The target is a bacterial DUF309 domain-containing protein.

Target sequence: MHILIPSALQRFVDLFNRAAYWESHEVLERPWRTGRSDFYKGLILYASAWVHVQRGNPRGIAAQLRKAERQLEAFRPAYLGVDVDALLAHAAVALQTVLEHEGAAWHKWEAVLPAPRLELRAERIRGNEAELAEGE

Starting nanobody, numbered sequentially along the chain: QVQLVESGGGLVQAGGSLRLSCAASGSTVDPLLMGWYRQAPGKQRELVATINDRGLTAYADSVKGRFTISRDNAKNTVYLQMNSLKPEDTAVYYCRHLILSRSRVNTYWGQGTQVTVSS

Predicted complex (target, then binder):
Amino acid sequence: MHILIPSALQRFVDLFNRAAYWESHEVLERPWRTGRSDFYKGLILYASAWVHVQRGNPRGIAAQLRKAERQLEAFRPAYLGVDVDALLAHAAVALQTVLEHEGAAWHKWEAVLPAPRLELRAERIRGNEAELAEGE
Amino acid sequence: QVQLVESGGGLVQAGGSLRLSCAASGSTVDPLLMGWYRQAPGKQRELVATINDRGLTAYADSVKGRFTISRDNAKNTVYLQMNSLKPEDTAVYYCRHLILSRSRVNTYWGQGTQVTVSS
Repeated sequence: MHILIPSALQRFVDLFNRAAYWESHEVLERPWRTGRSDFYKGLILYASAWVHVQRGNPRGIAAQLRKAERQLEAFRPAYLGVDVDALLAHAAVALQTVLEHEGAAWHKWEAVLPAPRLELRAERIRGNEAELAEGE
Repeated sequence: QVQLVESGGGLVQAGGSLRLSCAASGSTVDPLLMGWYRQAPGKQRELVATINDRGLTAYADSVKGRFTISRDNAKNTVYLQMNSLKPEDTAVYYCRHLILSRSRVNTYWGQGTQVTVSS
């Protein structure tokens, strides 16, 4: 049986990896609302943290990273082809770095944090994820 | 195992210049983030300059316009050019690399190099 990664998720990852975080956030919004996906909600929260990075809002960065961590914890180690362990490891380092430097007036917060990168791999799909039934 | 080695520190008169180097060995993967930190006696370690894997740079306000961070990916080396040095720049300077390996982000620190600026 061949399992295909949902198109909306592919578009999300492509946009996210190009630092188009706001656009990536929007791509998942309708699939999240219609499918009530807790996983897509977690990815939306994660992307929103990086929007705050681009806007230079460290309190927003920390708040959204914490929310994303709580939401995505249940999807370890991997879900829908996303390496959730790697995502959460990166998020924890980013959160620690923000908290270490939140008193500083950095105009380029994107340069102070490591850039996030997501990779989709079919072998990371369990086969029973609810979002596979939705298509787009 | 990744090792970071700083060099280029020393004693310099105020107004002078130094160029620090940080060479990485033991890694074939480019770092996500490279940075220079400094720690003066009795103070907390502070971020001085950073450069990420997309080449974006940021500087502490106290060094902006005087210090420049750059990287040479072919040599796995990051540099800190320090111009117009002041006595308050006196500190041990450390480089740090963040490297993603096997879904883990690993932090590596160098041993530090002393910079002393005399008035």

All structures and binding outcomes described here are computed predictions, not laboratory measurements.

## Step 1: T50→M and A58→Y

Both substitutions lie in the binder's CDR2, where T50 hydrogen-bonds to the backbone of target A111 and contacts V112, while A58 rests against target W106. The variant underperforms the starting design in silico by a wide margin and has no reliable binding pose. One or both larger side chains may crowd the interface.

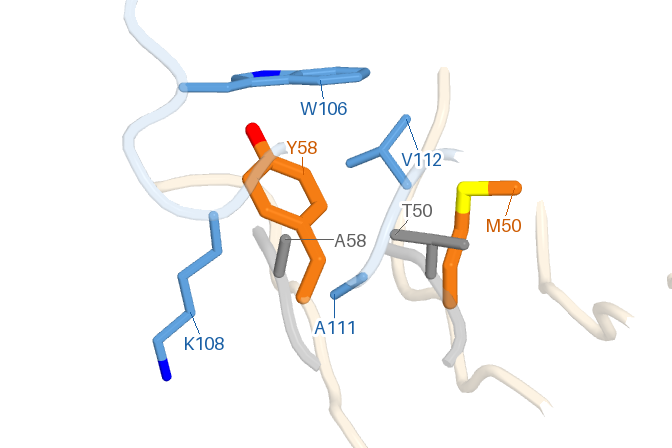
Binder T50→M and A58→Y (old side chains gray, new orange) with target W106, A111 and V112 (blue). In every panel, a dashed line is a polar contact in that particular model; only those that persist from model to model count as bonds in the text.

## Step 2: L33→Y and D53→F

Binder L33, in CDR1, lies against target V112, L113 and P114, and CDR2 residue D53 grazes target A115. This pair also heavily underperforms the start, and its placement is uncertain. The site around position 33 may be too tight for tyrosine, though the phenylalanine could equally be responsible.

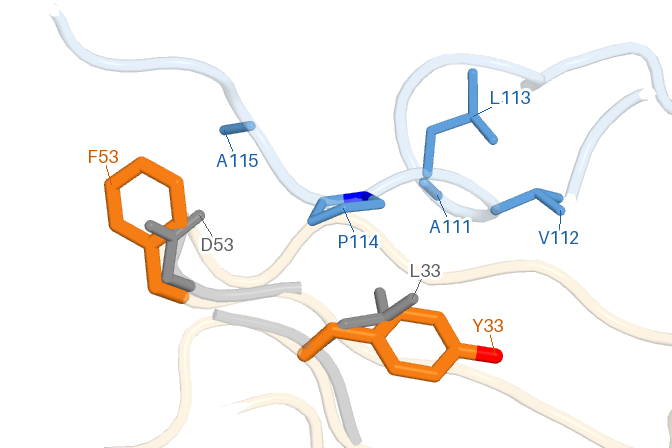
Binder L33→Y and D53→F, overlaid on the earlier pose, with target V112 through A115.

## Step 3: L33→G and A58→D

Glycine removes the binder side chain touching target V112 through P114, and aspartate replaces the alanine beside target W106. The variant underperforms, leaving the start as the running best. No dependable pose emerges. Lost hydrophobic contact and added charge are both plausible causes.

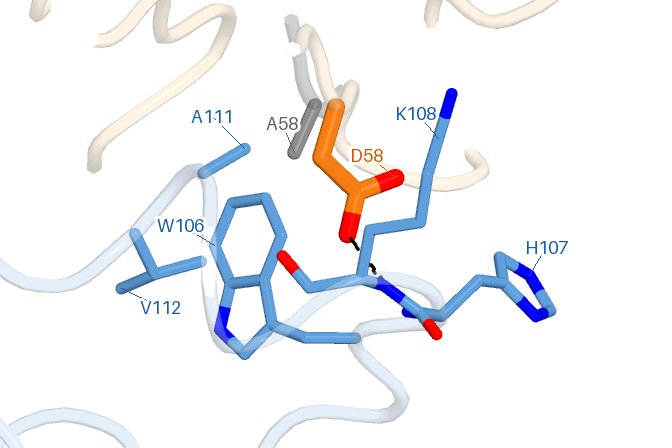
Binder A58→D with target W106, H107 and K108.

## Step 4: D30→R and A58→D

The same replacement beside target W106 is paired with a charge reversal at binder D30, a CDR1 residue without a stable target contact. The variant outperforms the start in silico and becomes the running best.

Binder D58 contacts target W106, H107 and K108 and hydrogen-bonds to the backbone of the latter two, a natural role for a carboxylate facing backbone amides. Binder K64 gains a hydrogen bond to target H107, while binder R54 loses one to target N17. Since R30 remains unengaged, D58 is the likelier contributor, although its effect is not isolated. The comparison also points to L33→G as the liability in step 3.

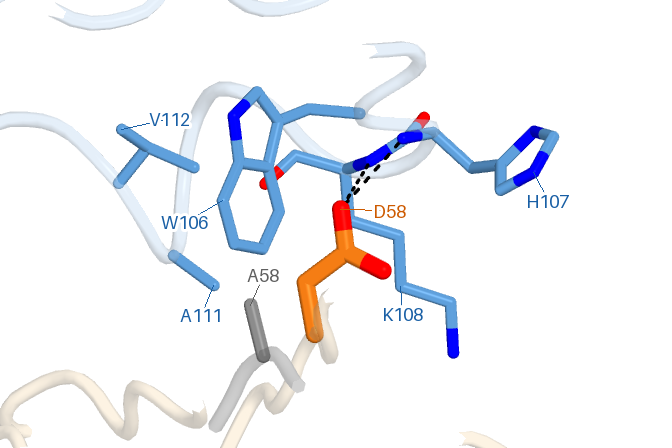
Binder A58→D with target W106 through K108, A111 and V112.

## Step 5: T50→V and L100→E

Binder T50 hydrogen-bonds to the target's A111 backbone, and L100, in CDR3, leans on target R117. The variant underperforms the running best by a large margin. V50 still contacts target A111 and V112 but, lacking a hydroxyl, loses the hydrogen bond. E100 gives up target R117 despite their opposite charges and only brushes target A86. Either loss could explain the result.

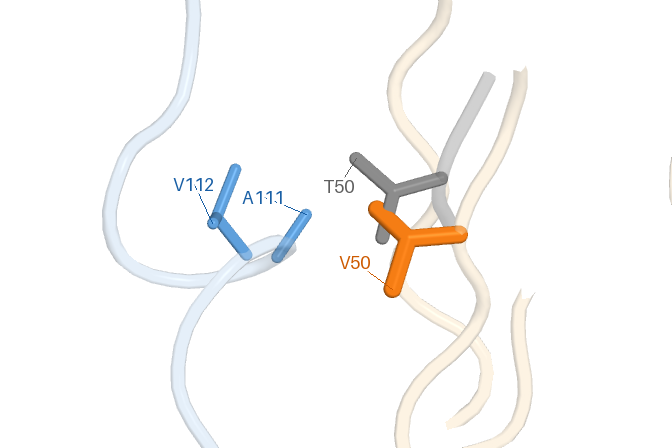
Binder T50→V with target A111 and V112.

## Step 6: L56→I and T107→I

In the binder's CDR2, L56 touches target K108, E110 and A111, whereas T107 in CDR3 has no consistent partner. This variant outperforms the running best, and both substitutions are carried forward. I56 retains target K108 and E110, binder L33 picks up target A111, and I107 makes no stable contact. These small shifts do not clearly explain the gain.

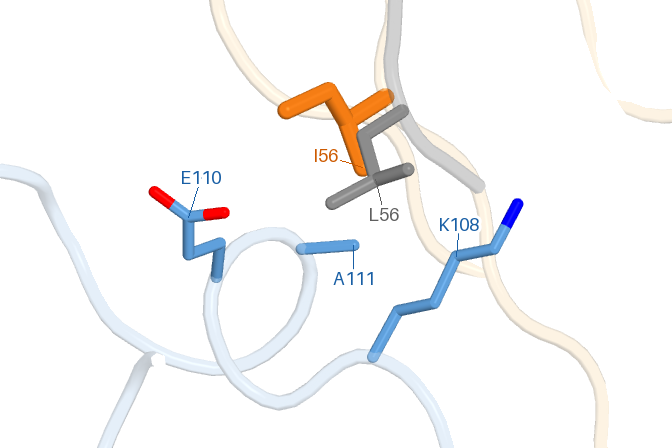
Binder L56→I with target K108, E110 and A111.

## Step 7: L33→Y and T57→I

Binder L33 now sits against target A111 and L113, and CDR2 residue T57 lightly touches target K108 and A111. In silico, the pair strongly underperforms the running best and cannot be placed reliably. A second setback with Y33 supports a poor fit for the ring, though neither variant tests it alone.

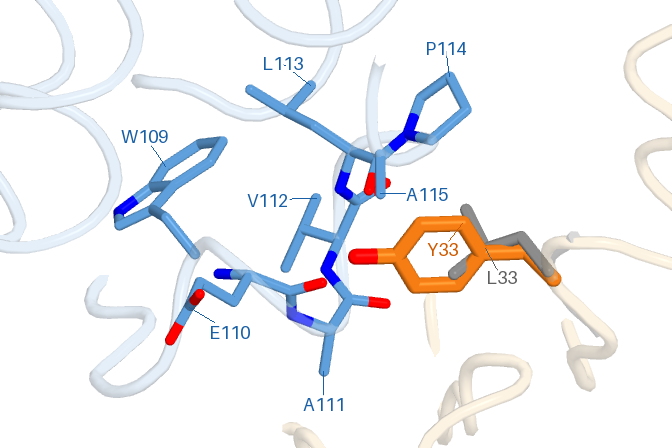
Binder L33→Y, overlaid on the earlier pose, with target W109 through A115.

## Step 8: D58→L and V105→T

Binder D58 hydrogen-bonds to the backbone of target H107 and K108, and V105, in CDR3, contacts target H90. Replacing them yields a design that greatly underperforms, with no trustworthy pose. Leucine resembles aspartate in shape but cannot form those bonds, which probably matters. The more polar threonine may also contribute.

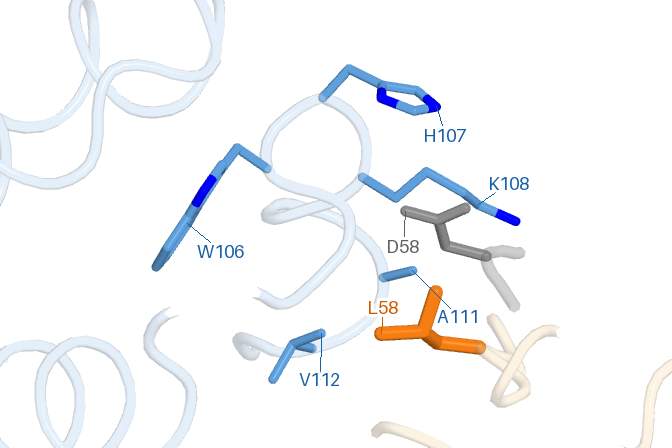
Binder D58→L with target W106, H107 and K108.

## Step 9: D58→V and Y59→I

Valine replaces the binder aspartate bonded to target H107 and K108, and isoleucine replaces the adjacent Y59, which skims target W106. Again the variant underperforms by far, and its binding geometry is unresolved. The result fits a need for a hydrogen-bond acceptor at position 58, without excluding a role for Y59.

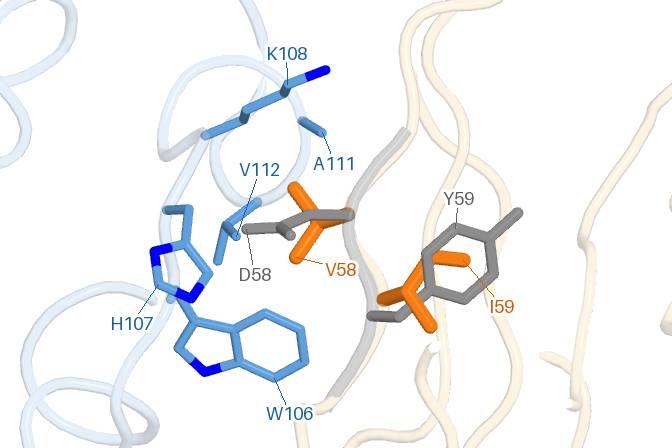
Binder D58→V and Y59→I, overlaid on the earlier pose, with target W106 through K108.

## Step 10: T50→I and Y59→W

This step alters binder T50, bonded to the target's A111 backbone, and Y59, at the edge of target W106. The variant substantially underperforms the running best. I50 keeps contact with target A111 and V112 but loses the hydrogen bond, and W59 only grazes target W106 and H107. New hydrogen bonds from binder D58 and D61 to target H107 do not compensate. As in step 5, the missing hydroxyl is a likely cause.

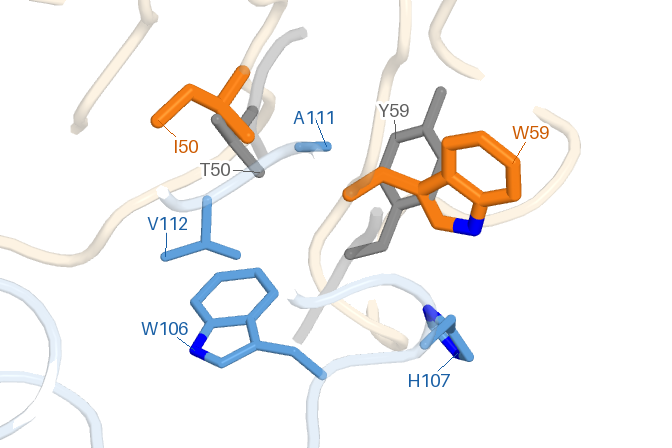
Binder T50→I and Y59→W with target W106, H107, A111 and V112.

## Step 11: L33→Y and V105→A

Binder L33, against target A111 and L113, is enlarged, while V105, against target H90, is trimmed. The design underperforms severely in silico and lacks a credible pose. Tyrosine at 33 has now fared badly with three different partners, making it the common suspect.

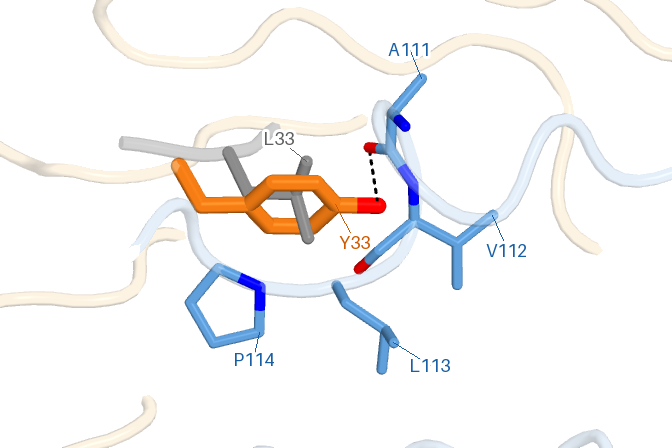
Binder L33→Y with target A111 through P114.

## Step 12: N52→L and D58→L

Both binder CDR2 residues hydrogen-bond to the target backbone, N52 at E110 and D58 at H107 and K108. The double leucine variant underperforms the running best by a wide margin. Its contacts cannot be assigned, but two nonpolar side chains presumably leave these backbone groups without partners.

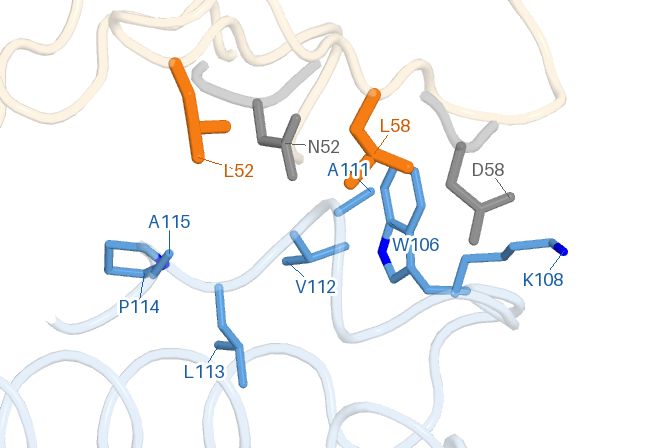
Binder N52→L and D58→L with target W106, K108 and A111 through A115.

## Step 13: L98→I and R102→G

In the binder's CDR3, L98 contacts target P114, and R102 has no persistent partner. The variant outperforms the running best in silico and replaces it. I98 stays against target P114, while G102 lightly touches target R117 and E119. Isoleucine may fit the proline better, or glycine may relax the loop or ease repulsion from target R117. The contacts do not settle the cause.

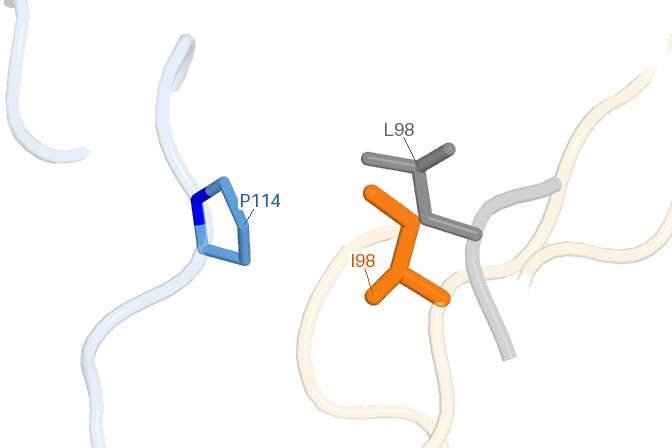
Binder L98→I with target P114.

## Step 14: L33→H and I51→L

Binder L33 touches target A111, L113 and P114, and I51, in CDR2, makes marginal contact with target A111. The pair underperforms and is not retained. H33 keeps target P114 and hydrogen-bonds to the backbone of A111 and V112, while L51 remains peripheral. However, the contact with target L113 disappears, as does binder R54's salt bridge to target E110. The added hydrogen bonds may not repay these losses and the cost of burying a polar ring.

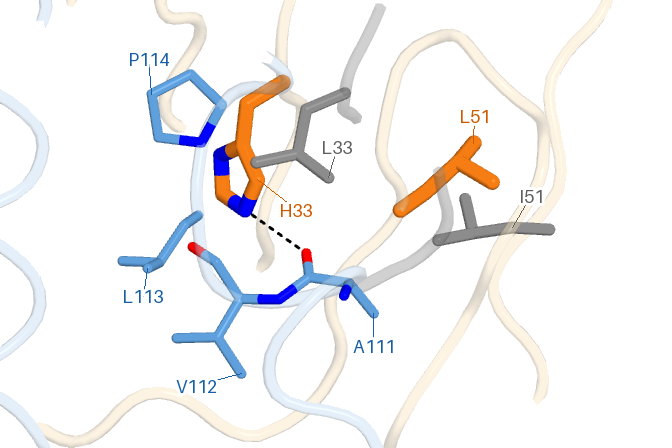
Binder L33→H and I51→L with target A111 through P114.

## Step 15: I56→S and R104→T

Binder I56 spans target K108, E110 and A111, and CDR3 residue R104 just reaches target A86. The variant greatly underperforms in silico. S56 retains only target A111, and T104 has no stable contact. Despite some new contacts elsewhere, the salt bridge to target E110 is lost, and binder I98 and V105 leave target P114 and H90, respectively. Serine may be too small to support this part of the interface, though R104→T could also disturb CDR3.

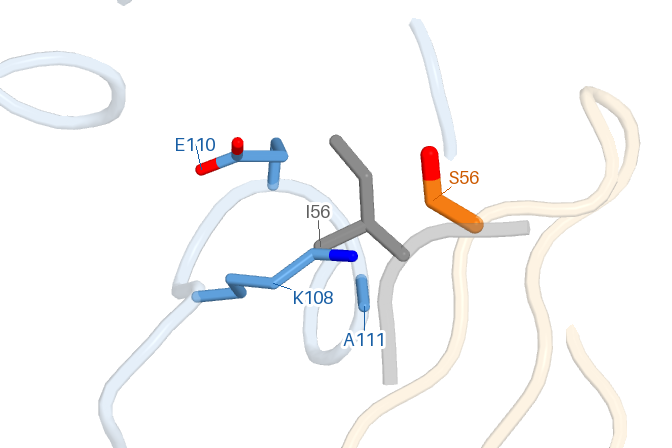
Binder I56→S with target K108, E110 and A111.

## Overall best design

The step 13 design is the overall best and far outperforms the start in silico, with a confidently predicted interface. It carries D30→R, L56→I, A58→D, L98→I, R102→G and T107→I.

Final sequence: QVQLVESGGGLVQAGGSLRLSCAASGSTVRPLLMGWYRQAPGKQRELVATINDRGITDYADSVKGRFTISRDNAKNTVYLQMNSLKPEDTAVYYCRHIILSGSRVNIYWGQGTQVTVSS

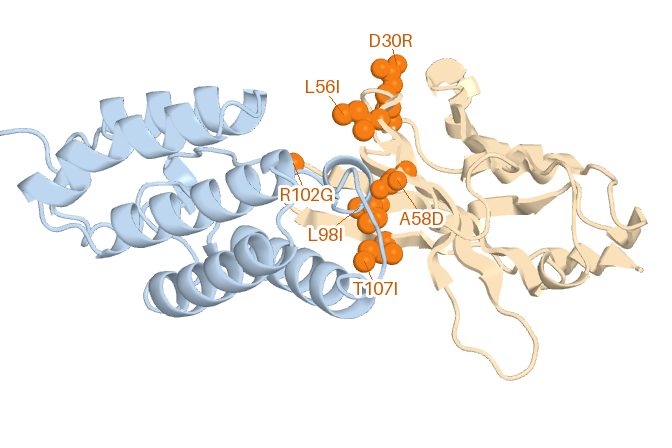
The final complex, with the target pale blue, the binder pale orange and side chains that differ from the start as orange spheres.

## What the predictions favor

The predictions favor a binder whose CDR2 meets the target backbone with short polar side chains: T50 for target A111, N52 for E110, and D58 for H107 and K108. Binder R54 adds a salt bridge to target E110, and framework K64 a hydrogen bond to target H107.

Around these bonds, they favor aliphatic side chains. Binder L32, L33 and I98 gather on target P114, I56 covers target K108, E110 and A111, and L47 meets target H101 and W106. In CDR3, L100, V105 and I107 contact target R117, H90 and V93, respectively.

Because the substitutions come in pairs, individual effects remain inferences. The predictions nonetheless argue against nonpolar replacements at binder positions 50 and 58, against tyrosine, histidine or glycine at 33 and, on thinner evidence, against leucine at 52 or serine at 56.